# Nanobody interface design against a RelE/ParE family toxin

The target was a type II toxin-antitoxin system RelE/ParE family toxin from a Verrucomicrobiota bacterium.

Target sequence: MPEYIRQVVRERRFEYELRGLIAEAIAADQFVEAAEFLIARDPLIGSQTEDPRVWAMPMALVEGAQVVLYYTFDENTVWFLSITRISNEQ

Starting nanobody, numbered sequentially along the chain: QVQLVESGGGLVQAGGSLRLSCAASGRTDSIRIMGWFRQAPGKERDIVAAIMTGGNFTYYADSVKGRFTISRDNAKNTVYLQMNSLKPEDTAVYYCNADSRDRKTGRSYDSWGQGTQVTVSS

In silico complex, binder last:
Amino acid sequence: MPEYIRQVVRERRFEYELRGLIAEAIAADQFVEAAEFLIARDPLIGSQTEDPRVWAMPMALVEGAQVVLYYTFDENTVWFLSITRISNEQ
Amino acid sequence: QVQLVESGGGLVQAGGSLRLSCAASGRTDSIRIMGWFRQAPGKERDIVAAIMTGGNFTYYADSVKGRFTISRDNAKNTVYLQMNSLKPEDTAVYYCNADSRDRKTGRSYDSWGQGTQVTVSS
């Protein structure tokens, strides 16, 4: 069975939030490449949120800070919707 | 293009260790990410671990965190998967993958190895 890779569309909100989390452009591009590699191949790698159309993938930044990437998908496309830092206060 | 050759698979008792190697050749300067996937009989091919060539990013599937370590030797264009505390559930064919970008076109493409069998006996 052929395994195709979905196209990835990065929403404007995601792009804005990403730049706030990773200021250096090369590092931000590298993070996106890793996220696309993981999620576009198998979007079920994440977990569904309370909205069943929205999925969440916890990831780590290079320096170890934890973030969650929120996305949705259909059979051909993954949309990166937003990305937020996880608080480590617990 | 990019060619990948895996080695290091075999039979090992539960609790044991193995180290897989994946040597890349060809257009290795185009590789952005290398990873290990595995496929057990009757199951889908699942990601195990991945590492970026140009940074410190690594990824591990939850089922292997703390037991497996991915690493890269850039001088040899080789990626390793150190597998410790092996369980029978780790039994699978392990495939090396390289995700590359063509600098002229900007397109991404995948390369896959032929796979190496890992069998963990109880």

All structures and outcomes here were computed rather than measured, so real binding may differ.

## CDR2 and CDR1 along the target helix

Round 1 made the replacement M52Q in CDR2, where Met52 had rested against target Gln30 and Ala34. Per the model, M52Q probably enhanced recognition of the target. Gln52 hydrogen-bonded to target Glu33 and the backbone of Gln30, suggesting that an amide suited this polar stretch of helix better than a greasy chain. This design became the template, the running best on which further replacements were made.

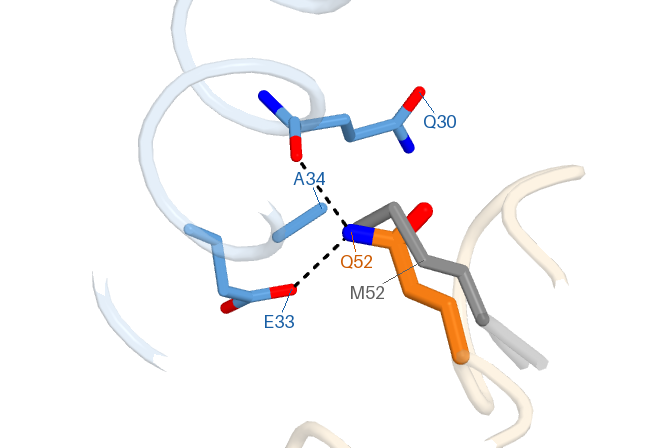
M52Q beside target Gln30, Glu33 and Ala34, with the old side chain gray, the new one orange and target residues blue. Throughout, dashed lines are the polar contacts of just the one model drawn; the description keeps to bonds found in a majority of the models.

Round 2 tried R32E+I33L in CDR1. Arg32 had formed a salt bridge with target Glu33, while Ile33 touched target Glu33 and Phe37. Honestly, the mutant looked like a big step backward in the prediction. Leu33 kept those contacts, but Glu32 put a negative charge next to target Glu33. Repulsion was the likely problem, though this round could not separate the replacements.

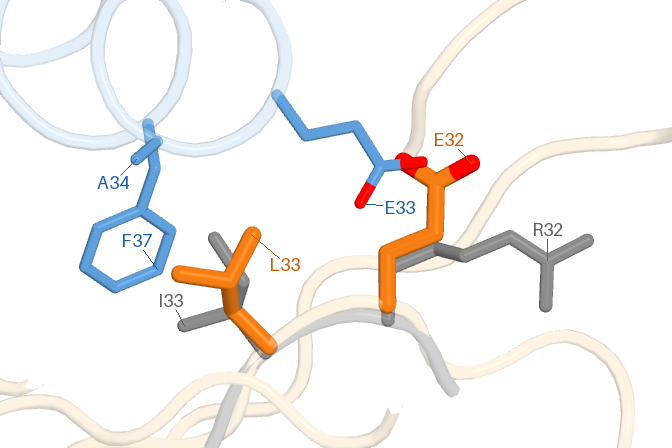
R32E+I33L with target Glu33, Ala34 and Phe37.

## CDR3 and CDR2 around target Arg41 and Gln30

Round 3 introduced N97Y in CDR3, where Asn97 had only grazed target Phe37 and Arg41. The way I read the model, N97Y was a loss for binding. Tyr97 lay against both and hydrogen-bonded to Arg41, but the binder's own Phe37 lost contact with target Phe37, and binder Arg45 lost its salt bridge to target Glu3. The ring may have crowded its neighbors away from the target.

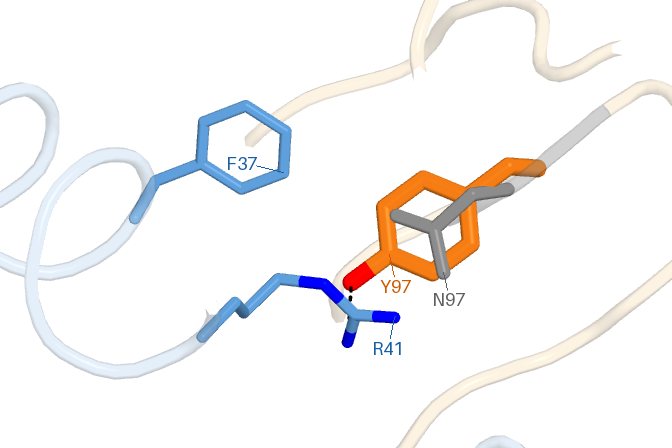
N97Y with target Phe37 and Arg41.

Round 4 tested R107H at a CDR3 position with no consistent target contact. The replacement made predicted binding essentially no different. His107 found no lasting partner either, which probably explained the indifference, and the template stayed as it was.

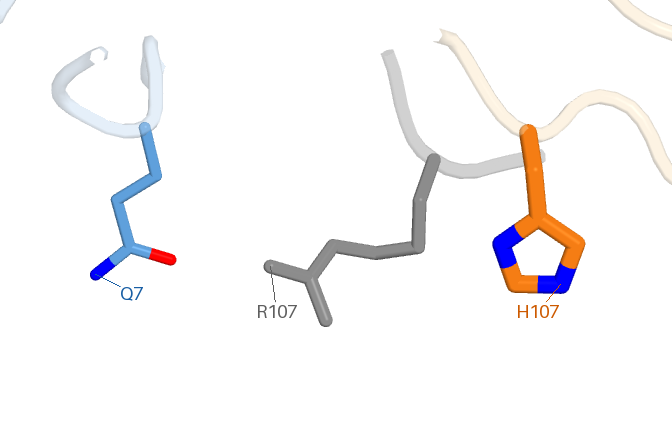
R107H shown with target Gln7.

Round 5 tried Q52I, replacing the CDR2 amide that hydrogen-bonded to target Gln30 and Glu33. Per the model, Q52I probably impaired recognition severely. The nanobody could no longer be placed reliably on the target. Isoleucine's side chain cannot form hydrogen bonds, so I suspect an important anchor was lost, and its branched shape may also have fitted worse than the original methionine.

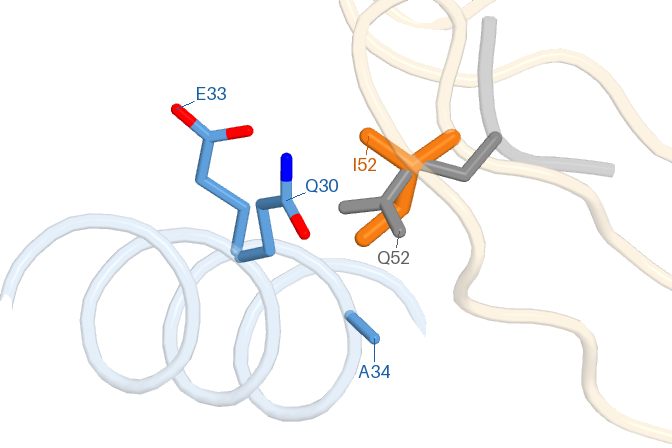
Q52I with target Gln30, Glu33 and Ala34.

Round 6 combined G54Y+D110L. In CDR2, the Gly54 backbone had hydrogen-bonded to target Gln30; in CDR3, Asp110 touched target Ile5 and formed a salt bridge with Arg41. Honestly, the modelled mutant looked like a wash. Tyr54 kept the backbone bond. Leu110 gave up the salt bridge but paired its backbone with that of target Glu3, while binder Arg107 reached target Tyr4, Ile5 and Gln7. Gains and losses may have cancelled, and neither replacement was kept.

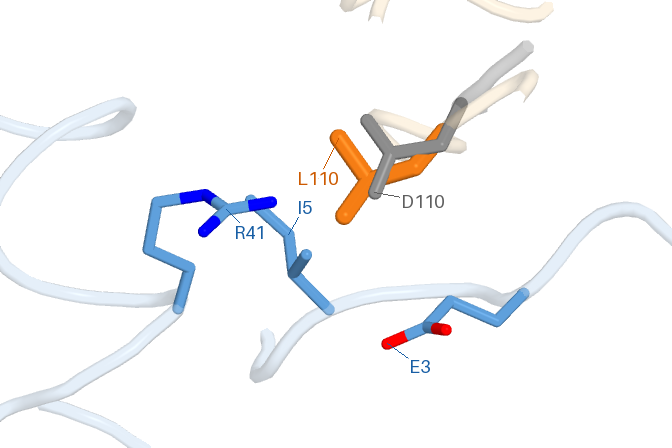
D110L with target Glu3, Ile5 and Arg41.

Round 7 made F57S in CDR2, where Phe57 had covered target Ala34 and Leu38. As I see it, F57S was a predicted loss for binding. Ser57 made no dependable contact, presumably being too small and polar to cover that hydrophobic patch.

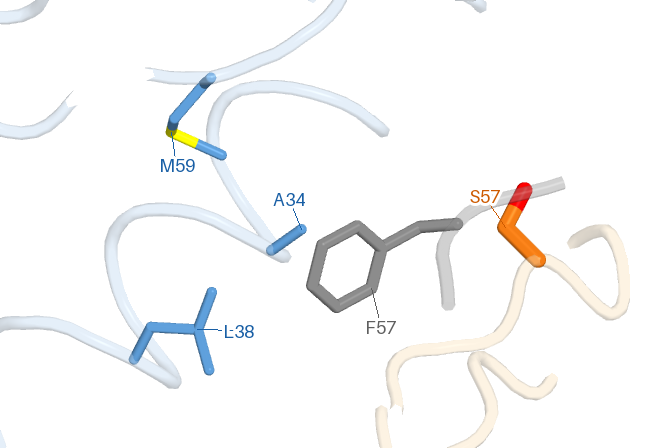
F57S with target Ala34, Leu38 and Met59.

## Around target Phe37 and the N-terminal segment

Round 8 paired Y59I+D99R. Tyr59 in CDR2 had touched target Leu38 and Ile45, while Asp99 in CDR3 touched target Phe37 and formed a salt bridge with Arg41. Together the replacements made predicted binding stronger, and both joined Gln52 in the template.

The nanobody shifted on the target. Ile59 met target Phe37 and Leu38, and Arg99 lay against target Ile5 and Phe37, hydrogen-bonding to the latter's backbone. Binder Arg107 reached target Tyr4 and Gln7, and binder Ser108 paired backbones with target Ile5. These gains apparently outweighed placing a positive charge near target Arg41, though neither replacement could be credited alone.

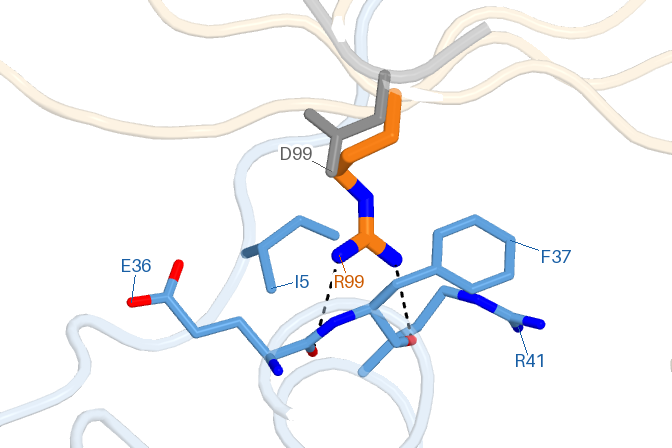
D99R with target Ile5, Glu36, Phe37 and Arg41.

Round 9 tested S108V in CDR3, where Ser108 had touched target Ile5 and shared that backbone hydrogen bond. Per the model, S108V probably left recognition intact. Val108 lost the bond but contacted target Ile5 and Glu36, so extra packing may have compensated. It was not carried forward.

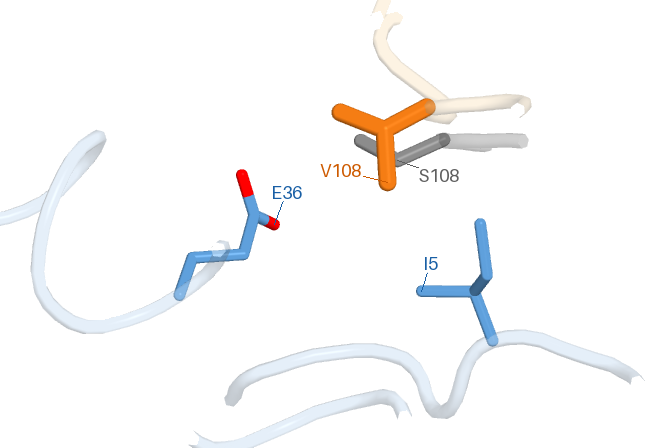
S108V with target Ile5 and Glu36.

Round 10 tried D110M. In this template, Asp110 paired backbones with target Glu3 despite their like charges, touched Ile5 and formed a salt bridge with Arg41. Frankly, the computed mutant looked like a major step backward. Met110 kept the backbone bond and touched all three residues, but offered no charge. With binder Arg99 now near target Arg41, an acid here probably mattered more than in round 6, when binder Asp99 was still present.

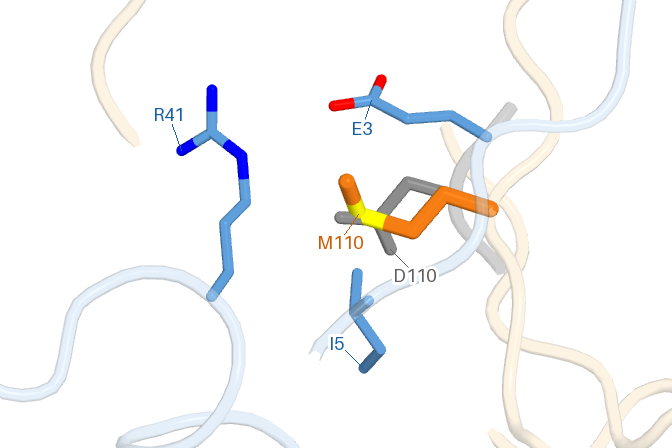
D110M with target Glu3, Ile5 and Arg41.

Round 11 made I33L alone, at the CDR1 position touching target Glu33 and Phe37. The way I see the prediction, I33L was a non-event for binding. Leu33 kept both contacts, as might be expected of a similar hydrophobic chain, and was not adopted. That pointed to R32E as the trouble in round 2, although the template had since changed.

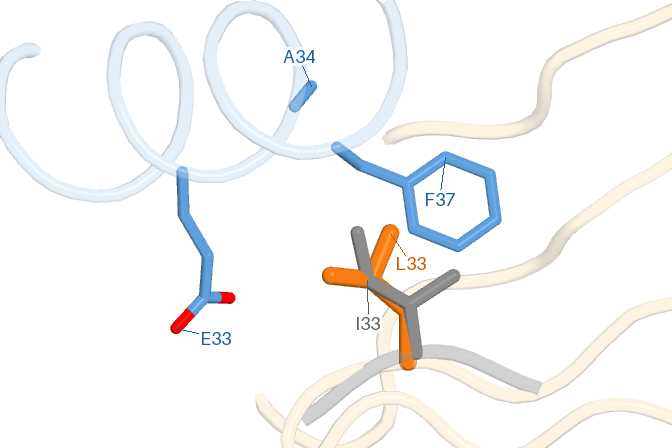
I33L with target Glu33, Ala34 and Phe37.

## The CDR2 turn beside target Gln30

Round 12 introduced G55I, where Gly55 had just brushed target Gln30. G55I made modelled binding weaker. Ile55 leaned on Gln30, but binder Gly54 lost its hydrogen bond to that residue and binder Gln52 no longer packed against it. A branched side chain probably disturbed the turn.

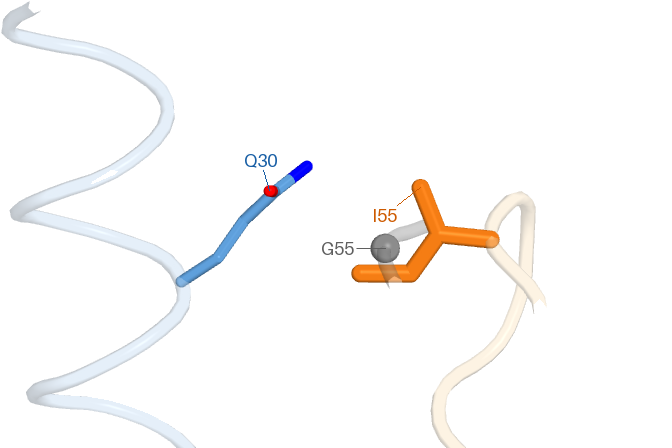
G55I with target Gln30.

Round 13 tried G55R at the same lightly contacting glycine. Per the model, G55R probably impaired recognition of the target. Arg55 made its own hydrogen bond to target Gln30, yet the bond from binder Gly54 disappeared again. Such different side chains sharing a defect suggested that the turn needed glycine's small size or backbone freedom.

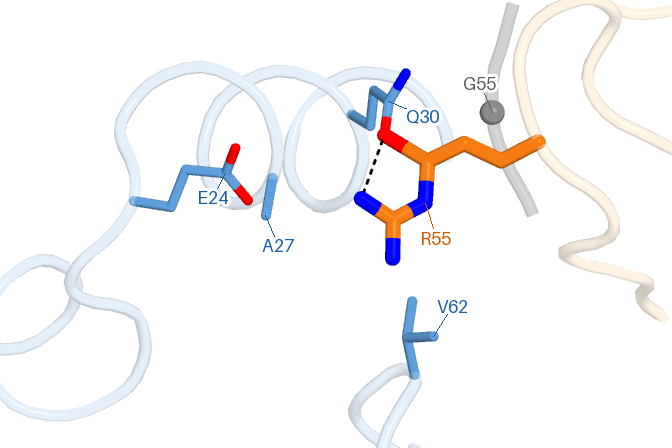
G55R with target Glu24, Ala27, Gln30 and Val62.

Round 14 tested F57H, with Phe57 now resting only on target Ala34. Honestly, the F57H mutant looked like a wash in the model. His57 traded that contact for a hydrogen bond to target Gln30. Unlike serine earlier, it was apparently long enough to reach a partner. The template retained Phe57.

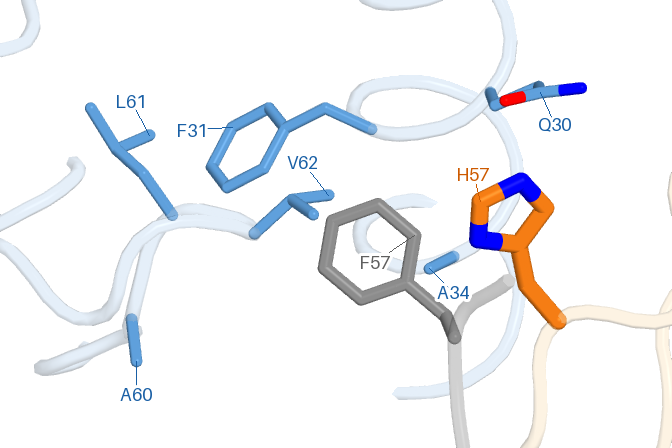
F57H with nearby target residues including Gln30, Phe31 and Ala34.

## The helix face and its CDR3 flank

Round 15 combined A50V+R107L. Ala50 in CDR2 had sat against target Phe37, and Arg107 in CDR3 against target Tyr4 and Gln7. To my eye, the pair was a heavy loss for predicted binding. Val50 still touched target Phe37, but binder Ile59 lost its contact with that residue and binder Arg99 its hydrogen bond to it. Leu107 held target Tyr4 but not Gln7. Crowding by valine, leucine's shorter reach or both could have been responsible.

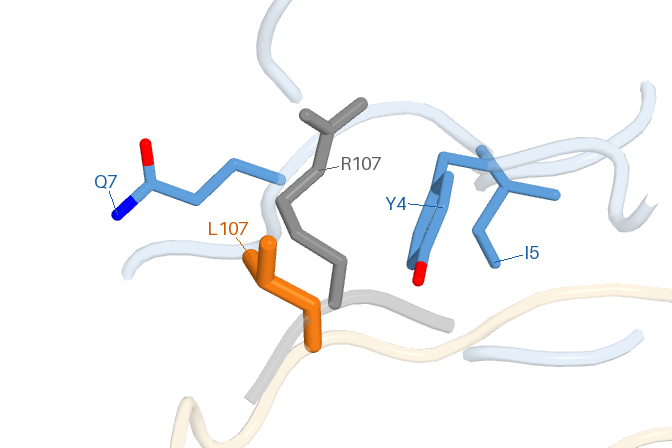
R107L with target Tyr4, Ile5 and Gln7.

Round 16 made Q52G, removing the CDR2 side chain that bonded to target Gln30 and Glu33. Q52G made predicted binding much weaker. Gly52 had no stable hold on the target, and binder Gly54 also lost its bond to target Gln30. Alongside methionine and isoleucine, this suggested that the position needed both reach and polarity.

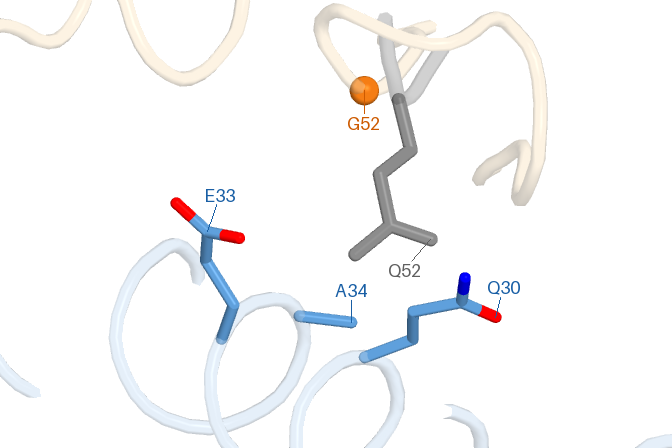
Q52G with target Gln30, Glu33 and Ala34.

Round 17 tried I33S+D110E. Ile33 in CDR1 had contacted target Glu33 and Phe37, and Asp110 in CDR3 engaged target Glu3, Ile5 and Arg41. Per the model, the pair probably impaired recognition badly. No trustworthy arrangement emerged, so contacts could not explain the result. Serine may have removed needed hydrophobic packing, or the longer glutamate may have misplaced its charge.

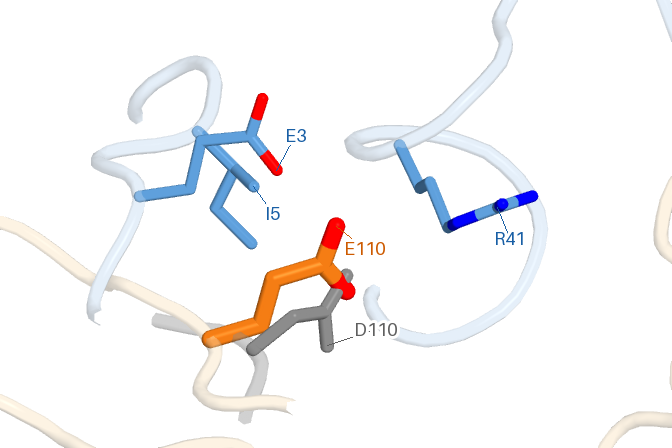
D110E with target Glu3, Ile5 and Arg41.

Round 18 tested D110Y, again replacing the CDR3 salt-bridge partner of target Arg41. Honestly, the predicted mutant looked like a large step backward. Tyr110 kept the backbone bond to target Glu3 and lay against target Ile5, Phe37 and Arg41, while binder Arg99 lost its bond to the target backbone and paired with target Glu36. As with methionine, added packing seemed a poor substitute for the charge.

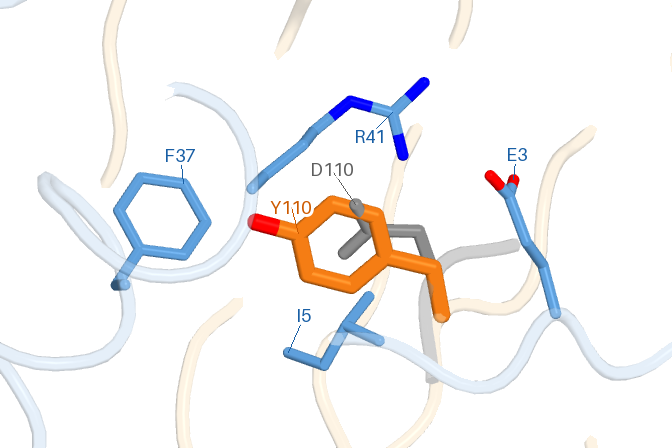
D110Y with target Glu3, Ile5, Phe37 and Arg41.

## The whole interface

The best design overall carried M52Q+Y59I+D99R. It was predicted to be far better than the starting nanobody, with moderate confidence in the modelled interface.

Its sequence: QVQLVESGGGLVQAGGSLRLSCAASGRTDSIRIMGWFRQAPGKERDIVAAIQTGGNFTIYADSVKGRFTISRDNAKNTVYLQMNSLKPEDTAVYYCNARSRDRKTGRSYDSWGQGTQVTVSS

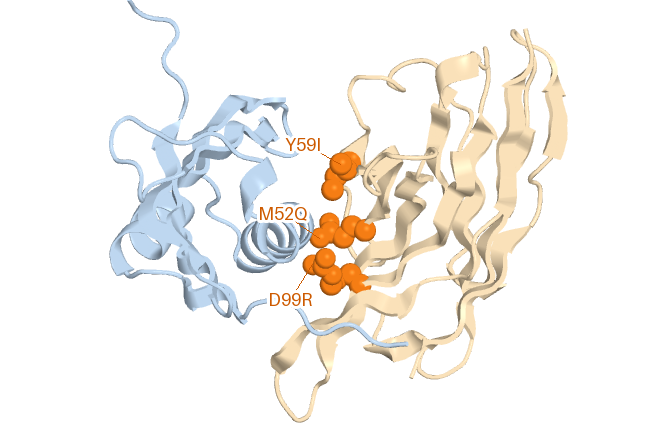
The whole final complex, with the target pale blue, the binder pale orange and side chains that differ from the start as orange spheres.

The predictions favored a binder that surrounded target Phe37 with a snug hydrophobic group, here binder Ile33, Phe37, Ile47, Ala50 and Ile59, with leucine also tolerated at 33. Toward target Gln30 and Glu33, they favored hydrogen-bonding glutamine at binder position 52, glycine at 55 and a ring such as phenylalanine or histidine at 57. In CDR3, they favored Arg99, tested only together with Ile59, backbone pairing with the target's N-terminal segment, and Asp110 opposite target Arg41.

The changes to avoid, according to the model, were a hydrophobic or absent side chain at binder position 52, bulk at 55 or 97, serine at 57, an uncharged residue at 110 once Arg99 was present, and probably an acid at 32. A50V+R107L and I33S+D110E were disfavored as pairs. A new contact tended not to help when it cost the neighboring residues theirs.